# Mutating a minibinder against a Deinococcus sulfurtransferase

The target was a rhodanese-related sulfurtransferase from Deinococcus.

Target sequence: MTDPASSPAAWPFGPDVTIVDIRAQELRFREPLEKLLANPVVPMSLERIEKKNHGLSGRVVVVCEVGLRSNVAAMYLRADGLDAEHLPGGARALRRDSLT

Starting binder: MKKIMKEILKILIEILKKVDDKNKEEFKEDVMFIKRQIKKSEKEGKKSDIETLNLIKAIIEEMIVEMEYFGYNRLARELKRLVSLIKRVLKENQ

Backbone model:
């Protein structure tokens, strides 16, 4: 039986990905993903991703608040050749899970 | 659809003016992203316009949630009207 503390149900990606947090600075500061997940977290913006000014590599999962903006961002990163996905439901879904 | 996208941008700029200065940067980047997508679609055809409207809708939907988080419920309602307009335009052009 899997340890219930291994990851929230809203996080299907496991430990081996870097989180790309494209939420506004205020949300990142007030509601840090680092409190919910052990993965490395890199702050970023959709604009920097769109303009190829991101410096990202490897396998990443883009996170925004509800999963809509991050889906767009992941599209750009995949076009740049990265193994990129987005978190459906976003940070809000992770926080809702953590309240249990 | 190009005229509608320009009208959407005009409305978004007016909404942005109503955001407090301390929170304005939060939403300004979204509006500038939308502006760039509209400009990229300016000389493209219907398929590009549909894709651009879907991108605009997604960004605005995220903005609505953020507006509600920061307490801008009136502005969130204005944005919801824009989403409704985009949905109608997309339906009419399928």
């Amino acid at each position: 039986m899997t340890d219930p503390a291994s990851s929230p149900a809203a996080w299907p990606f496991g430990p081996d990905v870097t989180i790309v947090d494209i939420r506004a600075q205020e949300l990142r500061f007030r509601e840090p993903l680092e409190k919910l997940l052990a993965n490395p977290v890199v702050p970023m913006s959709l604009e920097r991703i769109e303009k190829k000014n991101h410096g990202l590599s490897g396998r990443v999962v883009v996170v925004c608040e509800v999963g809509l903006r991050s889906n767009v961002a992941a599209m750009y990163l995949r076009a740049d050749g990265l193994d990129a996905e987005h978190l459906p439901g976003g940070a809000r879904a992770l926080r809702r899970d953590s309240l249990t | 659809m190009k005229k509608i996208m320009k009208e959407i941008l005009k409305i978004l700029i007016e909404i942005l003016k109503k955001v407090d200065d301390k929170n304005k940067e939060e939403f300004k980047e979204d509006v500038m992203f939308i502006k760039r997508q509209i400009k990229k679609s300016e000389k493209e055809g219907k398929k590009s316009d549909i894709e651009t409207l879907n991108l605009i809708k997604a960004i605005i939907e995220e903005m609505i949630v953020e507006m509600e988080y920061f307490g801008y419920n009136r502005l969130a309602r204005e944005l919801k009207r824009l989403v409704s307009l985009i949905k109608r335009v997309l339906k009419e052009n399928q």

All structures and binding outcomes here were computed, not measured.

## 1. E66L/Y69F/F70H

E66L/Y69F/F70H was flagged as probably far looser than the starting design. The model could not place it reliably. On binder helix 3, E66 had formed a salt bridge with target R69, while Y69 and F70 had rested on target L27 and E26. Leucine cannot pair with arginine's charge, though any of the mutations could have been responsible.

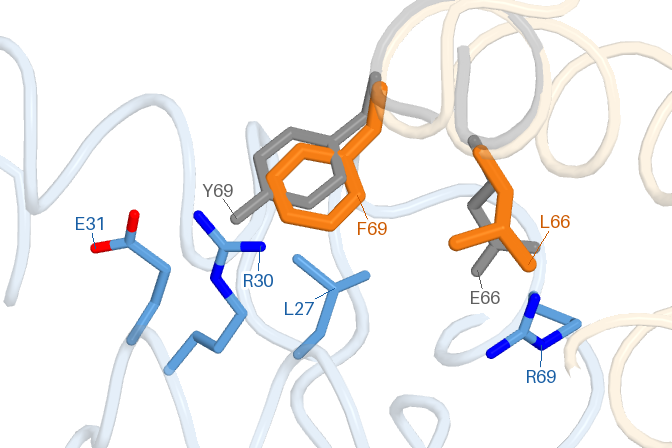
Y69F and E66L overlaid on the earlier pose near target L27, R30, E31 and R69, with old side chains gray, new ones orange and target residues blue. These views use one predicted model apiece and draw its polar contacts as dashes; some don't hold up in repeat predictions, and the text doesn't count them.

## 2. E26Q/E61M

Per the model, binding rose after E26Q/E61M, and this variant became the incumbent. Binder position 26 (helix 2) still touched target A24, and position 61 (helix 3) still touched target L68. Methionine plausibly suited that leucine better than a charged glutamate, but neither mutation was tested alone.

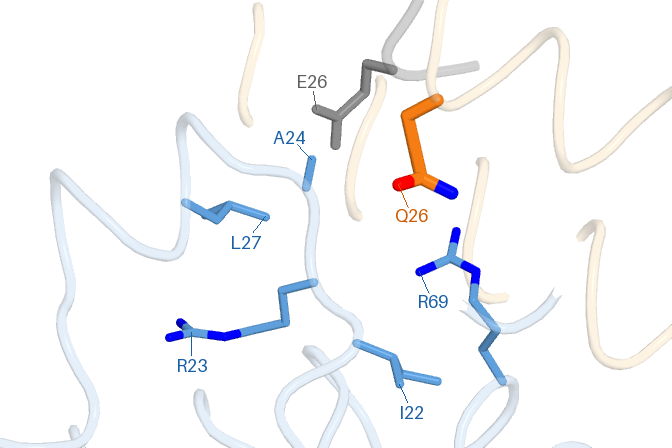
E26Q beside target I22, R23, A24, L27 and R69.

## 3. D30P/M61R

The D30P/M61R variant's affinity probably sank far below the incumbent's. No dependable pose emerged. Proline removed the acid on binder helix 2 that had paired with target R69, and may have distorted the helix. Arginine brought a charge where methionine had met target L68.

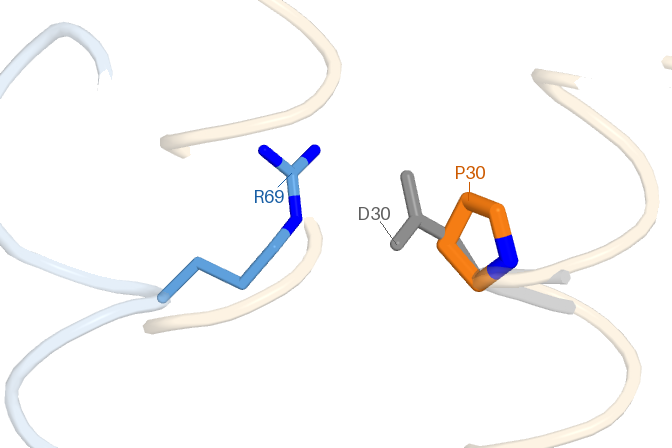
D30P overlaid on the earlier pose beside target R69.

## 4. D30E

D30E rendered the binder much less potent in the prediction. Glutamate kept the charge that had drawn binder D30 to target R69, yet the complex could not be modelled with confidence. One extra methylene was apparently too much here.

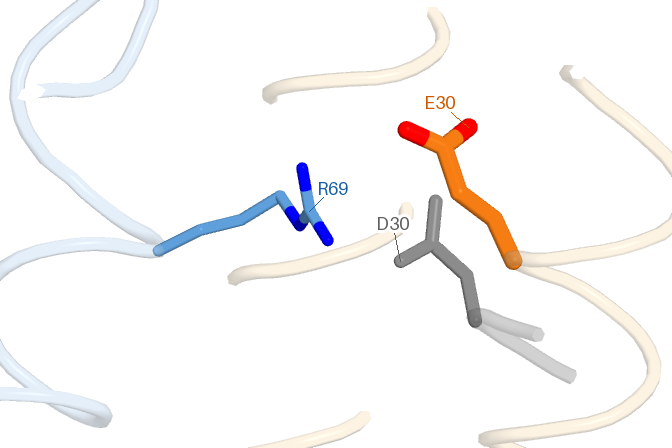
D30E beside target R69.

## 5. Q26Y/V65W/E66S

Q26Y/V65W/E66S left the modelled hold on the target far looser. Its placement was uncertain. Large rings replaced binder Q26 and V65, which had lain against target A24 and V66. Serine replaced binder E66, which had touched target L27 and paired with target R69. Crowding, lost charge or both could have contributed.

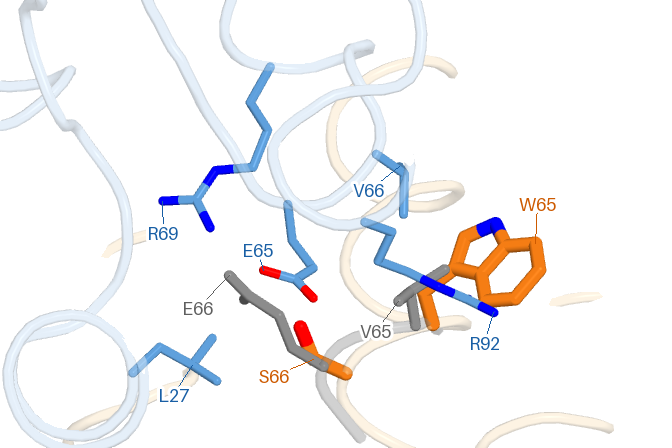
V65W and E66S near target L27, E65, V66, R69 and R92.

## 6. E25K

For E25K, the predicted outcome was a gain of affinity, and the mutation was carried forward. Neither residue at this position on binder helix 2 touched the target consistently, so the contacts did not explain the gain.

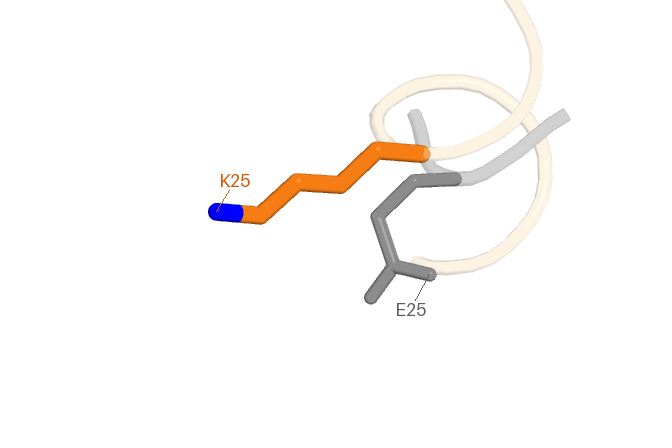
E25K, with no target residue close enough to draw.

## 7. N23G/L55I/A58L

N23G/L55I/A58L was flagged as probably tighter and became the incumbent. In a binder loop, N23 had only grazed target E26, whereas glycine hydrogen-bonded to it through the backbone. On binder helix 3, I55 kept leucine's contact with target V72, and L58 pressed against target L68 and V72, which alanine had hardly reached. Binder I59 also gained contact with target V72. Fuller coverage of this hydrophobic patch may have helped, as may the new hydrogen bond.

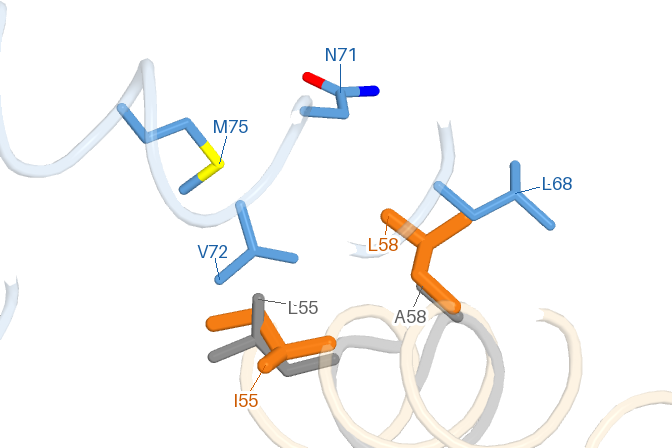
A58L and L55I near target L68, N71, V72 and M75.

## 8. Q26K/F33W/Q37N

Per the model, binding fell steeply after Q26K/F33W/Q37N. On binder helix 2, K26 traded contacts with target A24 and R69 for a salt bridge to target E26. Binder W33 kept target L46, V72 and Y76 but lost E50. The shorter binder N37 scarcely reached target E50 and Y76, both hydrogen-bonded by glutamine before. Binder L58 also lost target V72. These losses seemingly outweighed the new contacts.

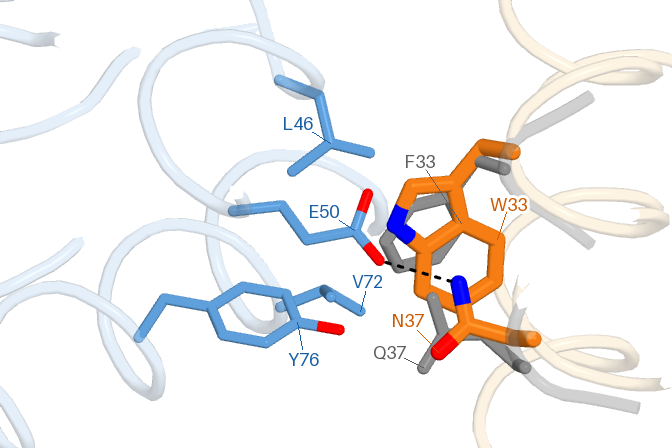
F33W and Q37N near target L46, E50, V72 and Y76.

## 9. D30Q/F33I/Y69H

The D30Q/F33I/Y69H variant's affinity probably dropped far below the incumbent's. Neutral binder Q30 gave up the salt bridge to target R69. Binder I33 kept target L46 and E50 and gained E47, but lost V72 and Y76, while binder H69 left target L27. The pose shifted, perhaps because several anchors weakened together.

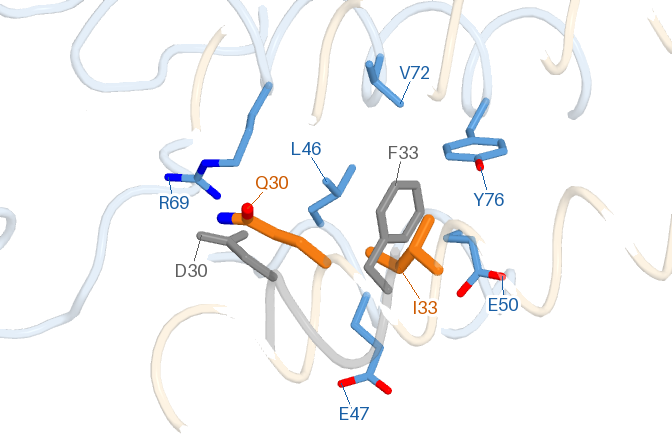
F33I and D30Q near target L46, E47, E50, R69, V72 and Y76.

## 10. D30E

D30E, now made in the newer incumbent, again rendered the binder much less potent in the model. This time the salt bridge to target R69 survived, but binder Q26 lost that arginine and binder E66 lost target L27. The longer acid may have kept its partner at the expense of neighboring contacts.

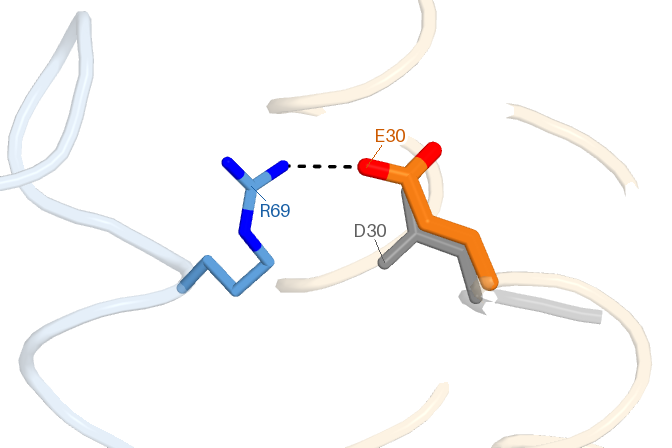
D30E beside target R69.

## 11. E29Q/R36W/V65K

E29Q/R36W/V65K left the predicted hold far looser. On binder helix 2, Q29 removed a negative charge near target E47, but W36 replaced arginine's salt bridge to target E50 with a hydrogen bond. Binder K65 still touched target V66 but sat near the like charge of target R92. Binder F33 and I59 both lost target V72. Any relief of repulsion at target E47 and K51 appeared too small to compensate.

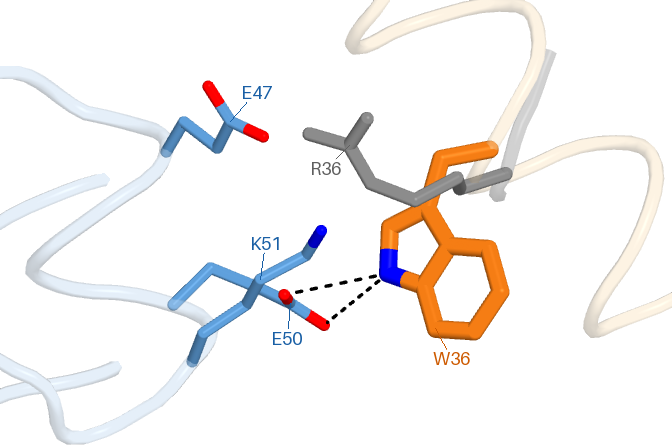
R36W near target E47, E50 and K51.

## 12. K47Y

For K47Y, the prediction was essentially unchanged affinity, and the incumbent stayed. Neither side chain at this position on binder helix 3 made lasting contact with the target, consistent with the neutral result.

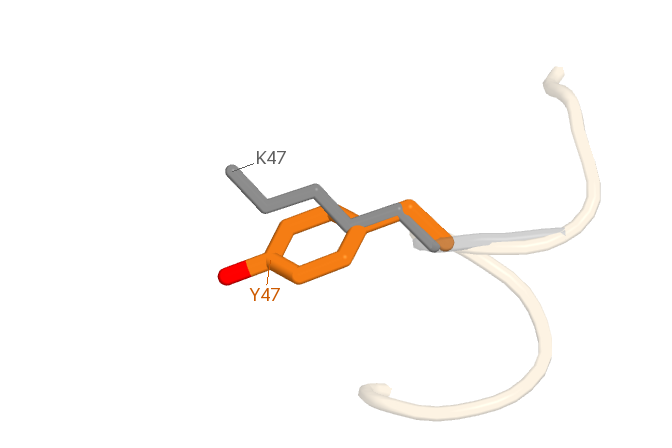
K47Y, with no target residue close enough to draw.

## 13. I8A/K22S/V65A

I8A/K22S/V65A was flagged as probably tighter and became the incumbent. Binder position 8, on helix 1, stayed clear of the target. In the binder loop, K22 had brushed target E26, and serine brushed both E26 and R30. Binder A65 kept target V66 and added a backbone hydrogen bond to target R92. Binder E68 gained a salt bridge to that arginine, and binder E66 reached target E65 and hydrogen-bonded to the backbone of target A24. The smaller alanine may have let helix 3 settle closer, though its effect was not isolated.

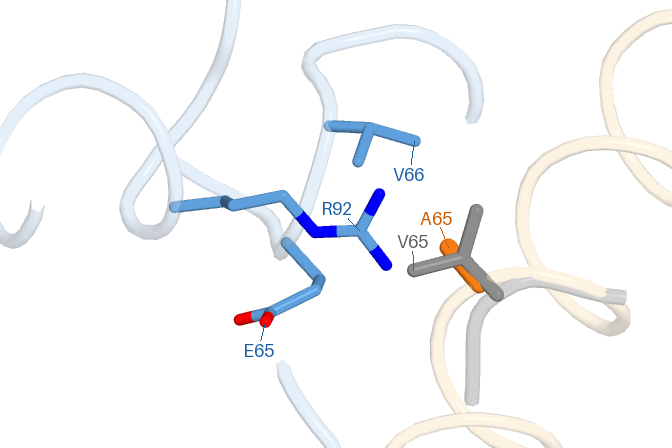
V65A near target E65, V66 and R92.

## 14. F33Y

Per the model, binding stayed about level after F33Y, which was not kept. Binder Y33 preserved phenylalanine's contacts with target L46, E50, V72 and Y76 and added a hydrogen bond to Y76. That bond may only have repaid the cost of drawing the hydroxyl out of water.

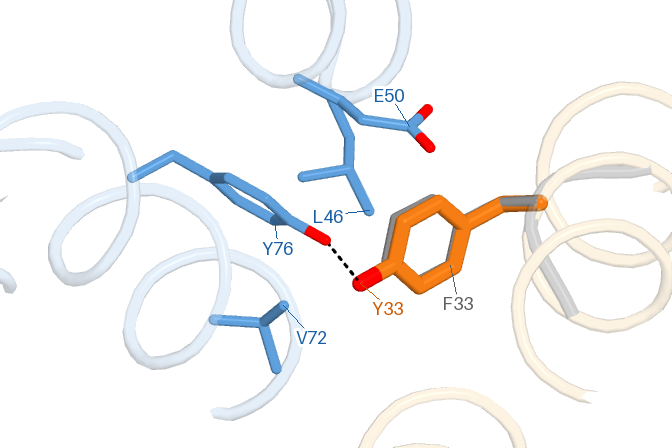
F33Y near target L46, E50, V72 and Y76.

## 15. F70Y

The F70Y variant's affinity probably fell below the incumbent's. Binder F70 had nestled against target A24, E26 and R30, whereas tyrosine only skimmed A24, E26 and L27. Despite some gains elsewhere, binder E66 lost its hydrogen bond to target A24, and binder E68 its salt bridge to target R92. The hydroxyl seemed to fit poorly here.

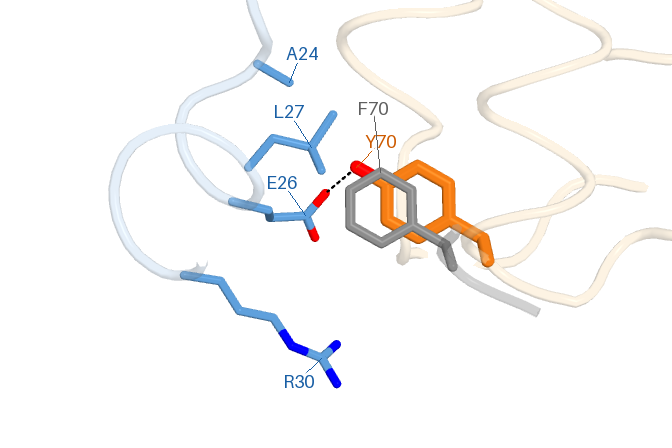
F70Y near target A24, E26, L27 and R30.

## 16. R36Y/I59W/E62V

R36Y/I59W/E62V rendered the binder far less potent in the prediction. No convincing complex was obtained. Binder R36 had paired with target E50, and binder I59 had lain against target R69 and V72. Binder E62, on helix 3, had hydrogen-bonded to the target backbone from E65 through R69, which valine's side chain cannot do. That loss was a likely contributor, though not tested separately.

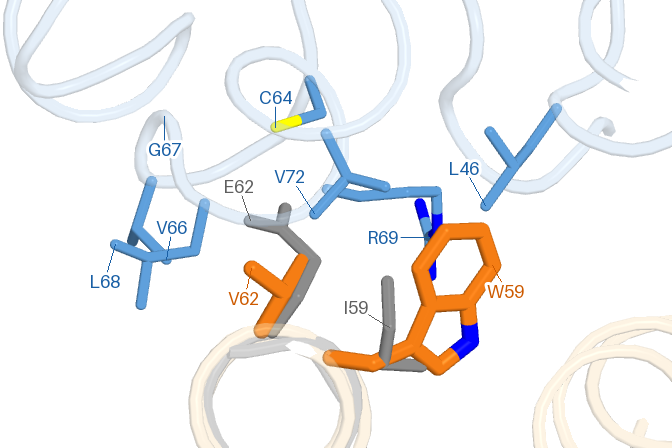
E62V and I59W overlaid on the earlier pose near target L46, C64, V66, G67, L68, R69 and V72.

## What this target wants

Variant 13 was the best overall, with a confidently modelled interface and far stronger predicted binding than the start. It carried I8A, K22S, N23G, E25K, E26Q, L55I, A58L, E61M and V65A.

Final binder: MKKIMKEALKILIEILKKVDDSGKKQFKEDVMFIKRQIKKSEKEGKKSDIETLNIIKLIIMEMIAEMEYFGYNRLARELKRLVSLIKRVLKENQ

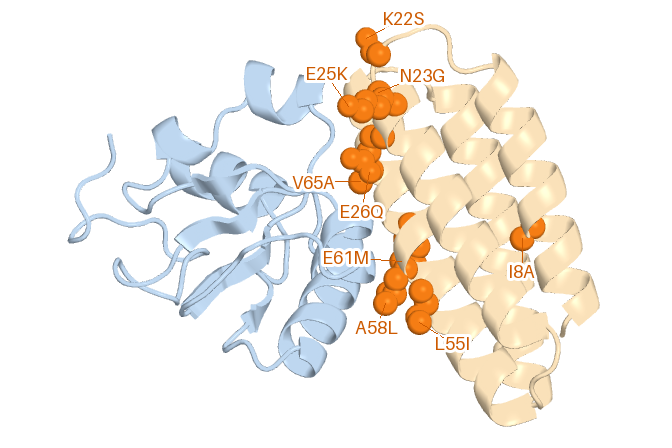
The final complex, with the target pale blue, the binder pale orange and side chains that differ from the start as orange spheres.

The predictions favored acids around target R69: binder D30 and E66 for salt bridges, and E62 for the adjacent backbone. Position 30 had the clearest requirement, since even glutamate fared badly there.

They also favored hydrophobic binder residues at 55, 58, 59 and 61 over target L68 and V72, and phenylalanine or tyrosine at 33 against target L46, V72 and Y76. Binder R36, Q37 and K40 supplied polar partners for target E50. At one edge, binder A65 and E68 engaged target R92, while G23, Y69 and F70 met the stretch from target A24 to E31.

The model argued against lengthening binder D30 or adding a hydroxyl to F70. On less direct evidence from combined mutations, it also disfavored removing the acids at binder 30, 62 and 66, shortening Q37, replacing R36 with a ring, or putting bulk or positive charge at 65.